# Substitutions in a minibinder against a TonB family protein

The target is a TonB family protein from Gemmatimonadaceae.

Target sequence: MLRDGTALPPARLANAADLAEGTVPRMLNVEPPFRYPTELYARKVQGDVTLRLHVDSTGRVRPESTSVIASSGYAALDSAAVRGAAALRFAPAVRDGRPVGRSIRFPVLFRHPTAPPLPTDTSLKRF

Starting binder: QKYKLKQRIYGKYNGKPFKAEVYEDKETGEIFIPLVYDEDVSEEDVEKVKKLVYNFYEKNLKNR

Modelled complex:
Amino acid sequence: MLRDGTALPPARLANAADLAEGTVPRMLNVEPPFRYPTELYARKVQGDVTLRLHVDSTGRVRPESTSVIASSGYAALDSAAVRGAAALRFAPAVRDGRPVGRSIRFPVLFRHPTAPPLPTDTSLKRF
Amino acid sequence: QKYKLKQRIYGKYNGKPFKAEVYEDKETGEIFIPLVYDEDVSEEDVEKVKKLVYNFYEKNLKNR
């Protein structure tokens, strides 16, 4: 069940409690530790950075294990994502009642509120 | 607080759970959507999930 939201088609809904209780680490930051690069924001440049993060059993990101597995095409966005990820804090994944380290895919979408959608955001619309 | 959490989005894609959070900077309006997804997924599936999350945001949150 989604709070305030509806199910995302064609994604299947998951119980929020199930997602919160251990399959993947849960982000704890009160505020996102990412900074939109000022120059790119002014030009309405948008992008996605997909990171691979290792979240250890204490919920901390190991910076030496962080990698950019899909670049936004803009070095400044990629760097902003990497820098922000070092400040992430998680509730760690739990296995058999114990906190464990776990690697995750961590996309960060940088979006400008008045920019048009990226072409890849709208590929479903062509049909 | 510098950011407003507009929405948490939970789902499953190809049997794997994902969670996304939509944050808006209160002063500039800049948007960040960090997303946590399972590592045992293809890049294609990551792209599909990103599109699903963005479409939800655009239809339901961007104009609120």
């Amino acid at each position: 069940m989604l709070r305030d939201g509806t199910a995302l088609p064609p994604a299947r809904l998951a119980n929020a409690a199930d997602l919160a209780e251990g399959t993947v680490p849960r982000m704890l930051n009160v505020e996102p530790p990412f900074r939109y690069p000022t120059e790119l924001y002014a030009r309405k440049v948008q992008g996605d950075v997909t990171l691979r993060l290792h979240v250890d059993s204490t919920g901390r990101v190991r910076p030496e294990s962080t990698s950019v597995i899909a670049s936004s095409g803009y070095a400044a966005l990629d760097s902003a994502a990497v820098r922000g990820a070092a400040a992430l804090r998680f509730a760690p994944a739990v296995r058999d009642g114990r906190p464990v380290g776990r690697s995750i895919r961590f996309p960060v979408l940088f979006r400008h509120p008045t920019a048009p959608p990226l072409p890849t955001d709208t590929s479903l619309k062509r049909f | 607080q510098k950011y407003k959490l507009k929405q948490r989005i939970y789902g499953k894609y190809n049997g794997k759970p994902f969670k996304a959070e939509v944050y808006e900077d209160k002063e500039t309006g800049e948007i960040f959507i960090p997303l946590v997804y399972d590592e045992d997924v293809s890049e294609e599936d990551v792209e599909k999930v990103k599109k699903l999350v963005y479409n939800f945001y655009e239809k339901n949150l961007k104009n609120r």

All structures and binding effects here are computed, and would need experiments to confirm them.

## Pro17Val and Asp38Asn

How does the starting binder fare with Pro17Val and Asp38Asn?

Result: The predicted effect is strongly negative. Originally, binder Pro17 packs against target Leu19, and binder Asp38 forms a salt bridge with target Arg102. Neutral asparagine cannot keep that charge pairing, but the variant cannot be placed reliably on the target, and either substitution could be responsible.

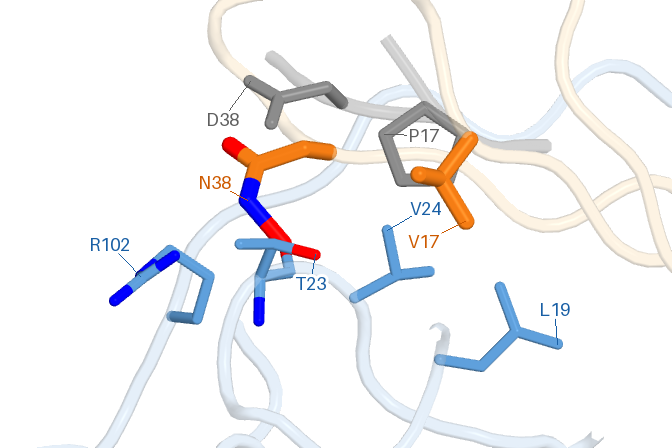
Asp38Asn and Pro17Val with target Leu19 and Arg102, showing old side chains in gray, new ones in orange and target residues in blue. Throughout, dashed lines are the polar contacts of just the one model drawn; a bond that most other predictions lack is treated as absent in the text.

## Lys12Asp

What does reversing a charge in the binder's first strand, Lys12Asp, do?

Result: The variant is a poorer predicted binder. Lysine only grazes target Ala11 and Arg12, and aspartate only grazes Leu2. Binder Pro17 loses target Leu19 while other contacts form, leaving no clear explanation.

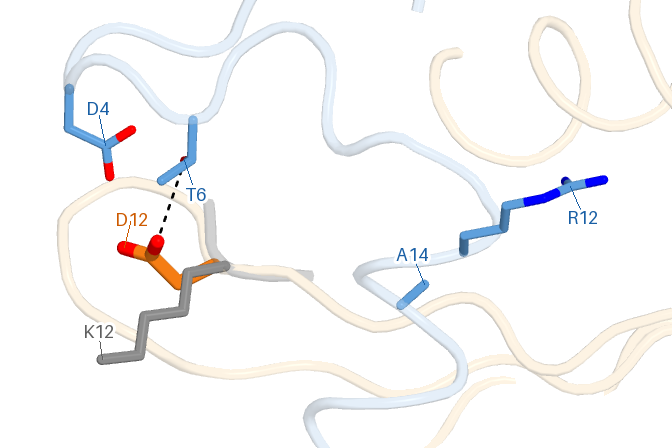
Lys12Asp with target Asp4, Thr6, Arg12 and Ala14.

## Tyr3Met and Tyr13Trp

How do two first-strand substitutions, Tyr3Met and Tyr13Trp, compare with the incumbent?

Result: They come out behind in the prediction. Binder Tyr3 packs against target Glu31 and Pro32, whereas methionine keeps only Pro32. Tryptophan loses Tyr13's faint contact with target Pro10. Their separate effects are unknown.

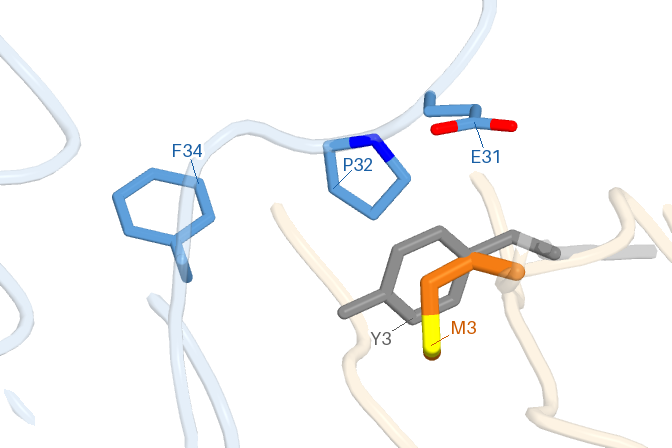
Tyr3Met with target Glu31, Pro32 and Phe34.

## Gly11Ser and Lys19Arg

What follows from Gly11Ser in the first strand and Lys19Arg in the second?

Result: The pair is predicted to be very harmful. Binder position 11 stays in marginal contact. Lys19 only brushes target Arg26, while arginine packs against it and hydrogen-bonds to target Val24's backbone. Repulsion between the arginines may outweigh that bond, though losing glycine's flexibility could also matter.

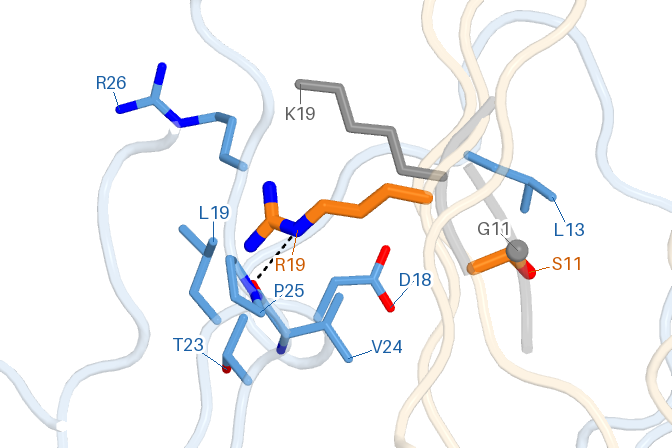
Lys19Arg and Gly11Ser with target Leu13, Val24 and Arg26.

## Leu35Phe and Lys62Trp

What happens when Leu35Phe and Lys62Trp introduce two aromatic rings?

Result: This is a far poorer predicted binder, with no dependable bound structure. In the incumbent, Leu35 packs and pairs backbones with target Pro107, and Lys62 hydrogen-bonds to target Ala115's backbone. Either bulky replacement might disrupt the fit.

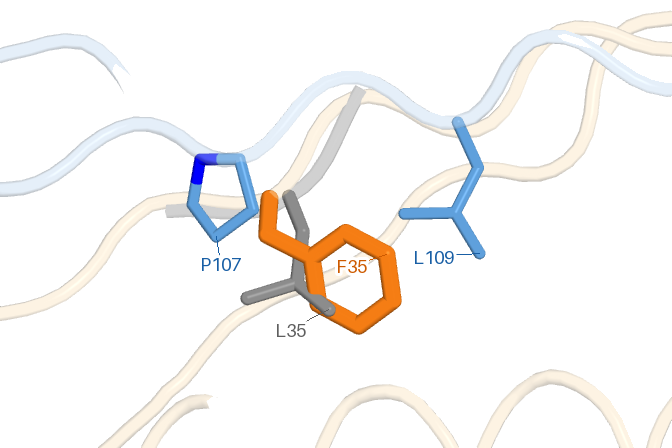
Leu35Phe with target Pro107 and Leu109.

## Lys2His and Pro34Phe

What is the effect of Lys2His with Pro34Phe, in the third strand?

Result: The pair is predicted to be harmless. Binder Pro34 touches target Met27 and Phe106, and phenylalanine adds Pro32, Phe34 and Val108, so this hydrophobic patch appears roomy. Histidine loses Lys2's backbone hydrogen bond to target Glu31, possibly offsetting a gain. The starting design remains the incumbent.

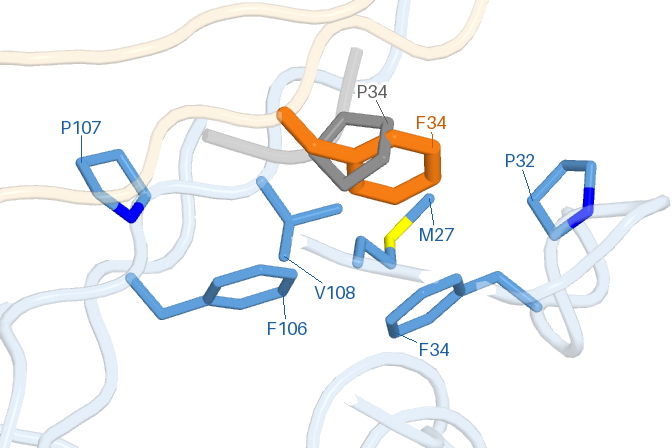
Pro34Phe with target Met27, Pro32, Phe34, Phe106 and Val108.

## Gln7Arg

How does Gln7Arg, in the first strand, affect the prediction?

Result: The predicted effect is positive, and the variant becomes the incumbent. Glutamine grazes target Arg3, while the new arginine has no lasting target contact. The contacts do not explain the gain.

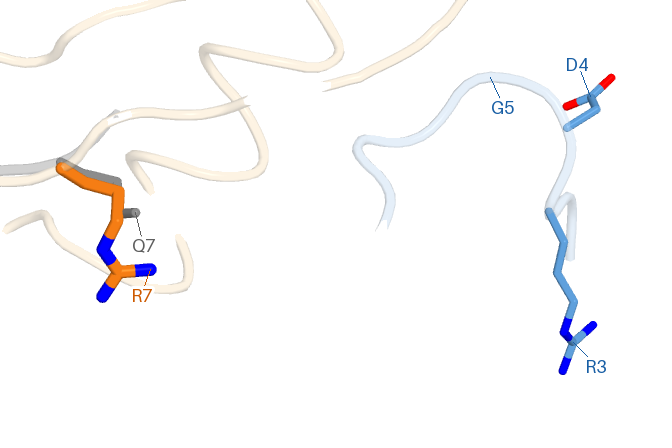
Gln7Arg with target Arg3, Asp4 and Gly5.

## Arg8Glu and Tyr37Leu

Do Arg8Glu and Tyr37Leu change the standing of this incumbent?

Result: The variant comes out ahead in the prediction, and both substitutions are kept. Binder position 8 makes no steady contact before or after. Leu37 retains tyrosine's backbone pairing with target Arg105 and adds packing against Pro107. That nonpolar contact may help, but its effect is not isolated.

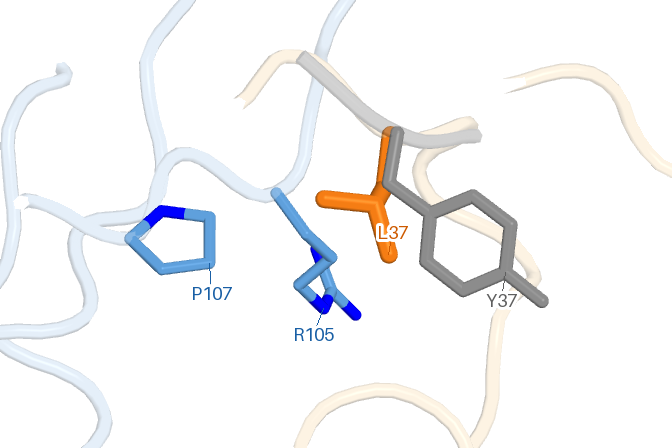
Tyr37Leu with target Arg105 and Pro107.

## Glu30Ala and Pro34Leu

What comes of changing the third strand with Glu30Ala and Pro34Leu?

Result: The variant is a better predicted binder and takes over as incumbent. Binder Ala30 keeps glutamate's packing against target Tyr36 and Tyr41 and gains a backbone hydrogen bond to Tyr41. Binder Leu34 retains target Met27 and Phe34, trading Phe106 for Val108. Both nonpolar side chains plausibly suit these surfaces, though neither can be credited alone.

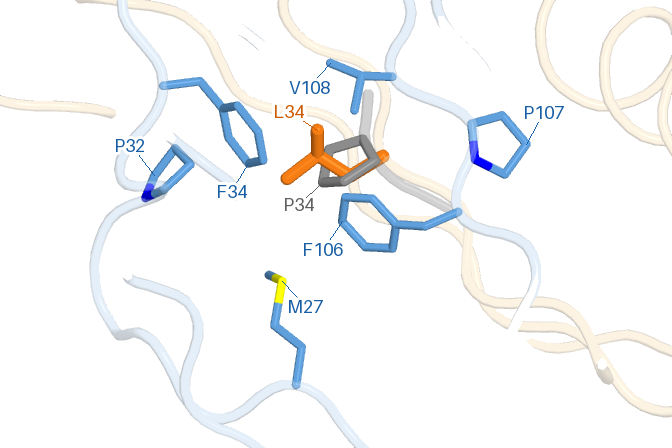
Pro34Leu with target Met27, Phe34, Phe106 and Val108.

## Tyr23Phe

What does removing a second-strand hydroxyl with Tyr23Phe do?

Result: It is predicted to be harmful. Phenylalanine keeps tyrosine's packing against target Met27 and Pro32 and adds Glu31, while binder Val36 loses target Val24. The hydroxyl may matter, but it shows no hydrogen bond to the target, so the cause is unclear.

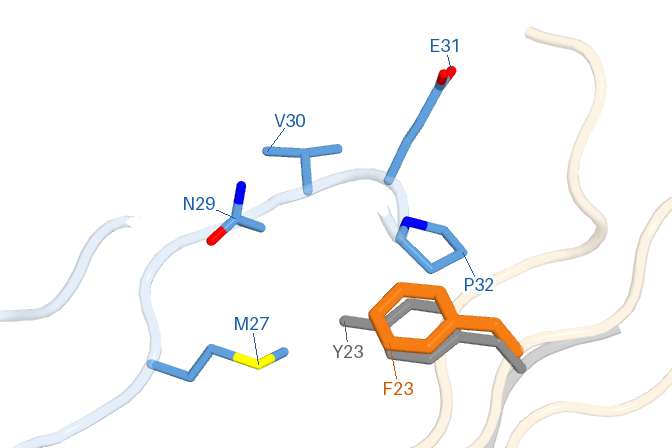
Tyr23Phe with target Met27, Glu31 and Pro32.

## Tyr3Leu and Leu37Ala

How do the smaller side chains of Tyr3Leu and Leu37Ala fare?

Result: The predicted effect is neutral, and the incumbent stays. Binder Leu3 keeps target Pro32 but loses tyrosine's Glu31 contact and its hydrogen bond to target Phe34's backbone. Binder Ala37 still pairs with target Arg105 but loses packing against Arg105 and Pro107. A new salt bridge from binder Asp40 to target Arg102 may compensate.

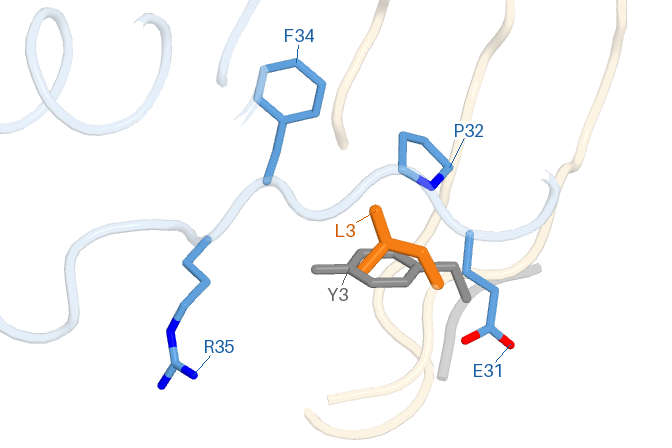
Tyr3Leu with target Glu31, Pro32 and Phe34.

## Arg7Lys and Leu35Ile

What do the conservative substitutions Arg7Lys and Leu35Ile bring?

Result: They come out level in the prediction and are not adopted. Neither residue at binder position 7 steadily touches the target, and isoleucine preserves leucine's packing and backbone bond with target Pro107.

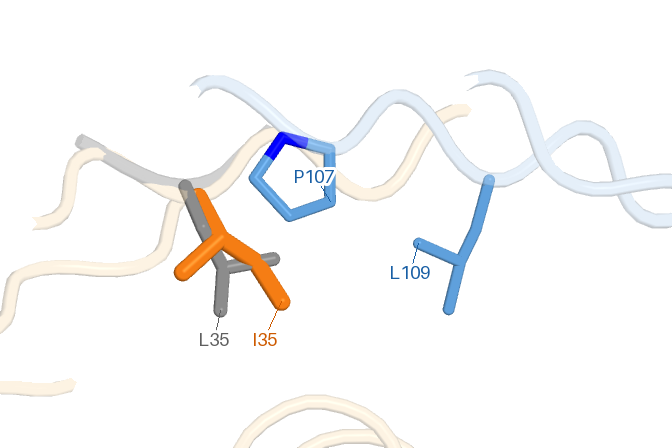
Leu35Ile with target Pro107 and Leu109.

## Gln1His and Glu43Tyr

What happens with Gln1His at the terminus and Glu43Tyr in the helix?

Result: The variant is a comparable predicted binder, so the incumbent stands. Histidine turns a glancing contact with target Glu31 into packing and a hydrogen bond. Tyrosine brushes target Ile69, where glutamate had no steady partner. Added contacts need not improve a design.

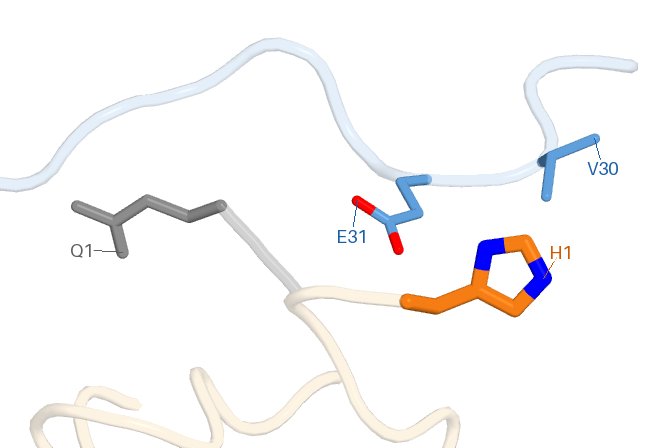
Gln1His with target Val30 and Glu31, the old binder overlaid on the new pose.

## Leu37Lys and Leu52Val

How does Leu37Lys perform alongside the helix substitution Leu52Val?

Result: The pair comes out far behind in the prediction. Binder Lys37 keeps the backbone bond to target Arg105 but loses packing against Arg105 and Pro107. The alanine variant tolerates that loss, so repulsion from Arg105 is a likelier cause. Position 52 has no steady target contact either way, but valine could weaken the helix.

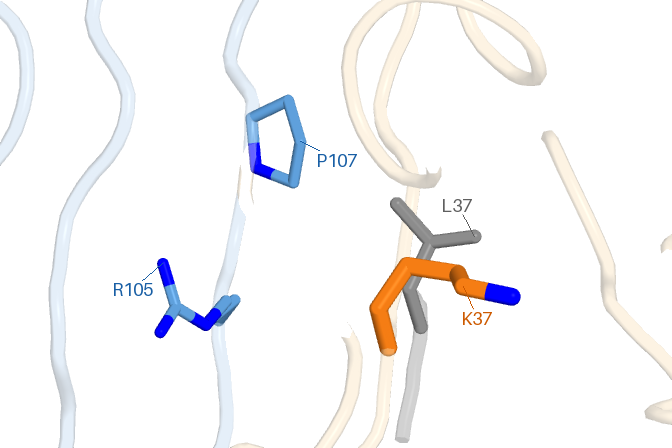
Leu37Lys with target Arg105 and Pro107.

## Leu35Ile

What does Leu35Ile do by itself?

Result: It is predicted to be harmless but offers no gain, and is not kept. Both residues pack and pair with target Pro107, suggesting that either aliphatic shape fits.

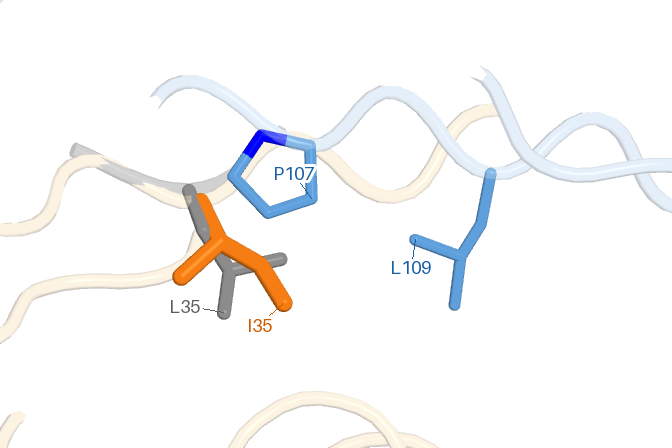
Leu35Ile alone, with target Pro107 and Leu109.

## Glu43Tyr

And what is the effect of Glu43Tyr alone?

Result: The predicted effect is neutral, leaving the incumbent in place. Tyrosine packs against target Ala70 where glutamate had no lasting contact, but this peripheral addition seems to matter little.

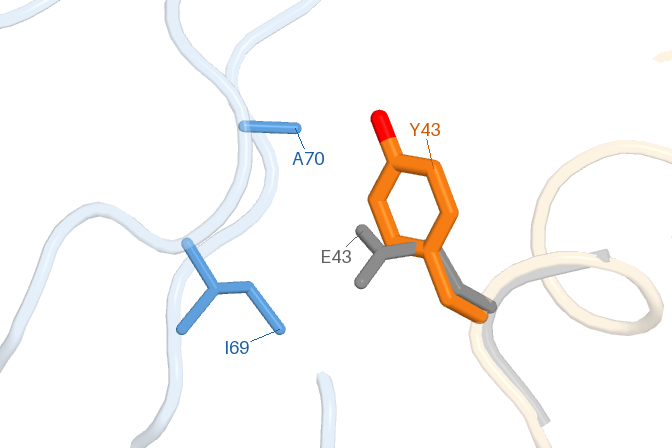
Glu43Tyr with target Ile69 and Ala70.

## What the target favors

The best design carries Gln7Arg, Arg8Glu, Glu30Ala, Pro34Leu and Tyr37Leu. It is a far better predicted binder than the start, with a confidently modelled interface.

Final binder: QKYKLKREIYGKYNGKPFKAEVYEDKETGAIFILLVLDEDVSEEDVEKVKKLVYNFYEKNLKNR

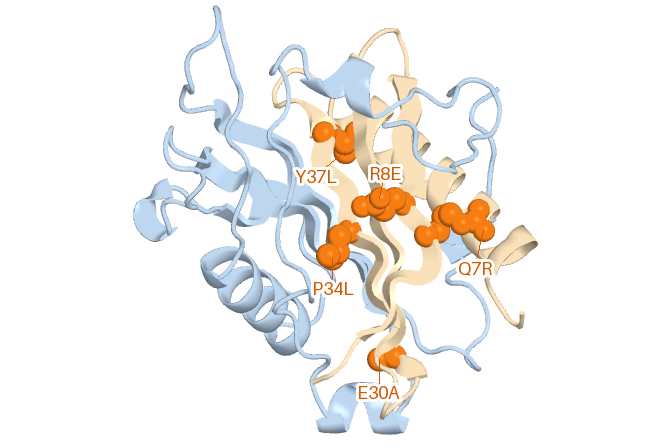
The final complex, with the target pale blue, the binder pale orange and substituted side chains as orange spheres.

The predictions favor a binder strand whose positions 31, 33, 35 and 37 pair backbones with target Arg111, Leu109, Pro107 and Arg105. Leucine or isoleucine suits position 35, and leucine or alanine is accommodated at 37. Between these, hydrophobic binder residues Phe32, Leu34 and Val36 cover the target surface around Met27, Phe34, Phe106 and Phe110, while small Ala30 meets target Tyr36 and Tyr41.

The favored design also keeps binder Tyr23 against target Met27 and Pro32, and two salt bridges: binder Asp38 to target Arg102, and binder Lys50 to target Asp48. Arginine at 7 is favored over glutamine for unexplained reasons, and lysine appears to serve too.

The predictions argue against Lys12Asp and Tyr23Phe. More tentatively, because the evidence comes from paired substitutions, they discourage crowding positive charge against target Arg26 or Arg105, neutralizing binder Asp38, and placing bulky aromatics at binder positions 35 and 62.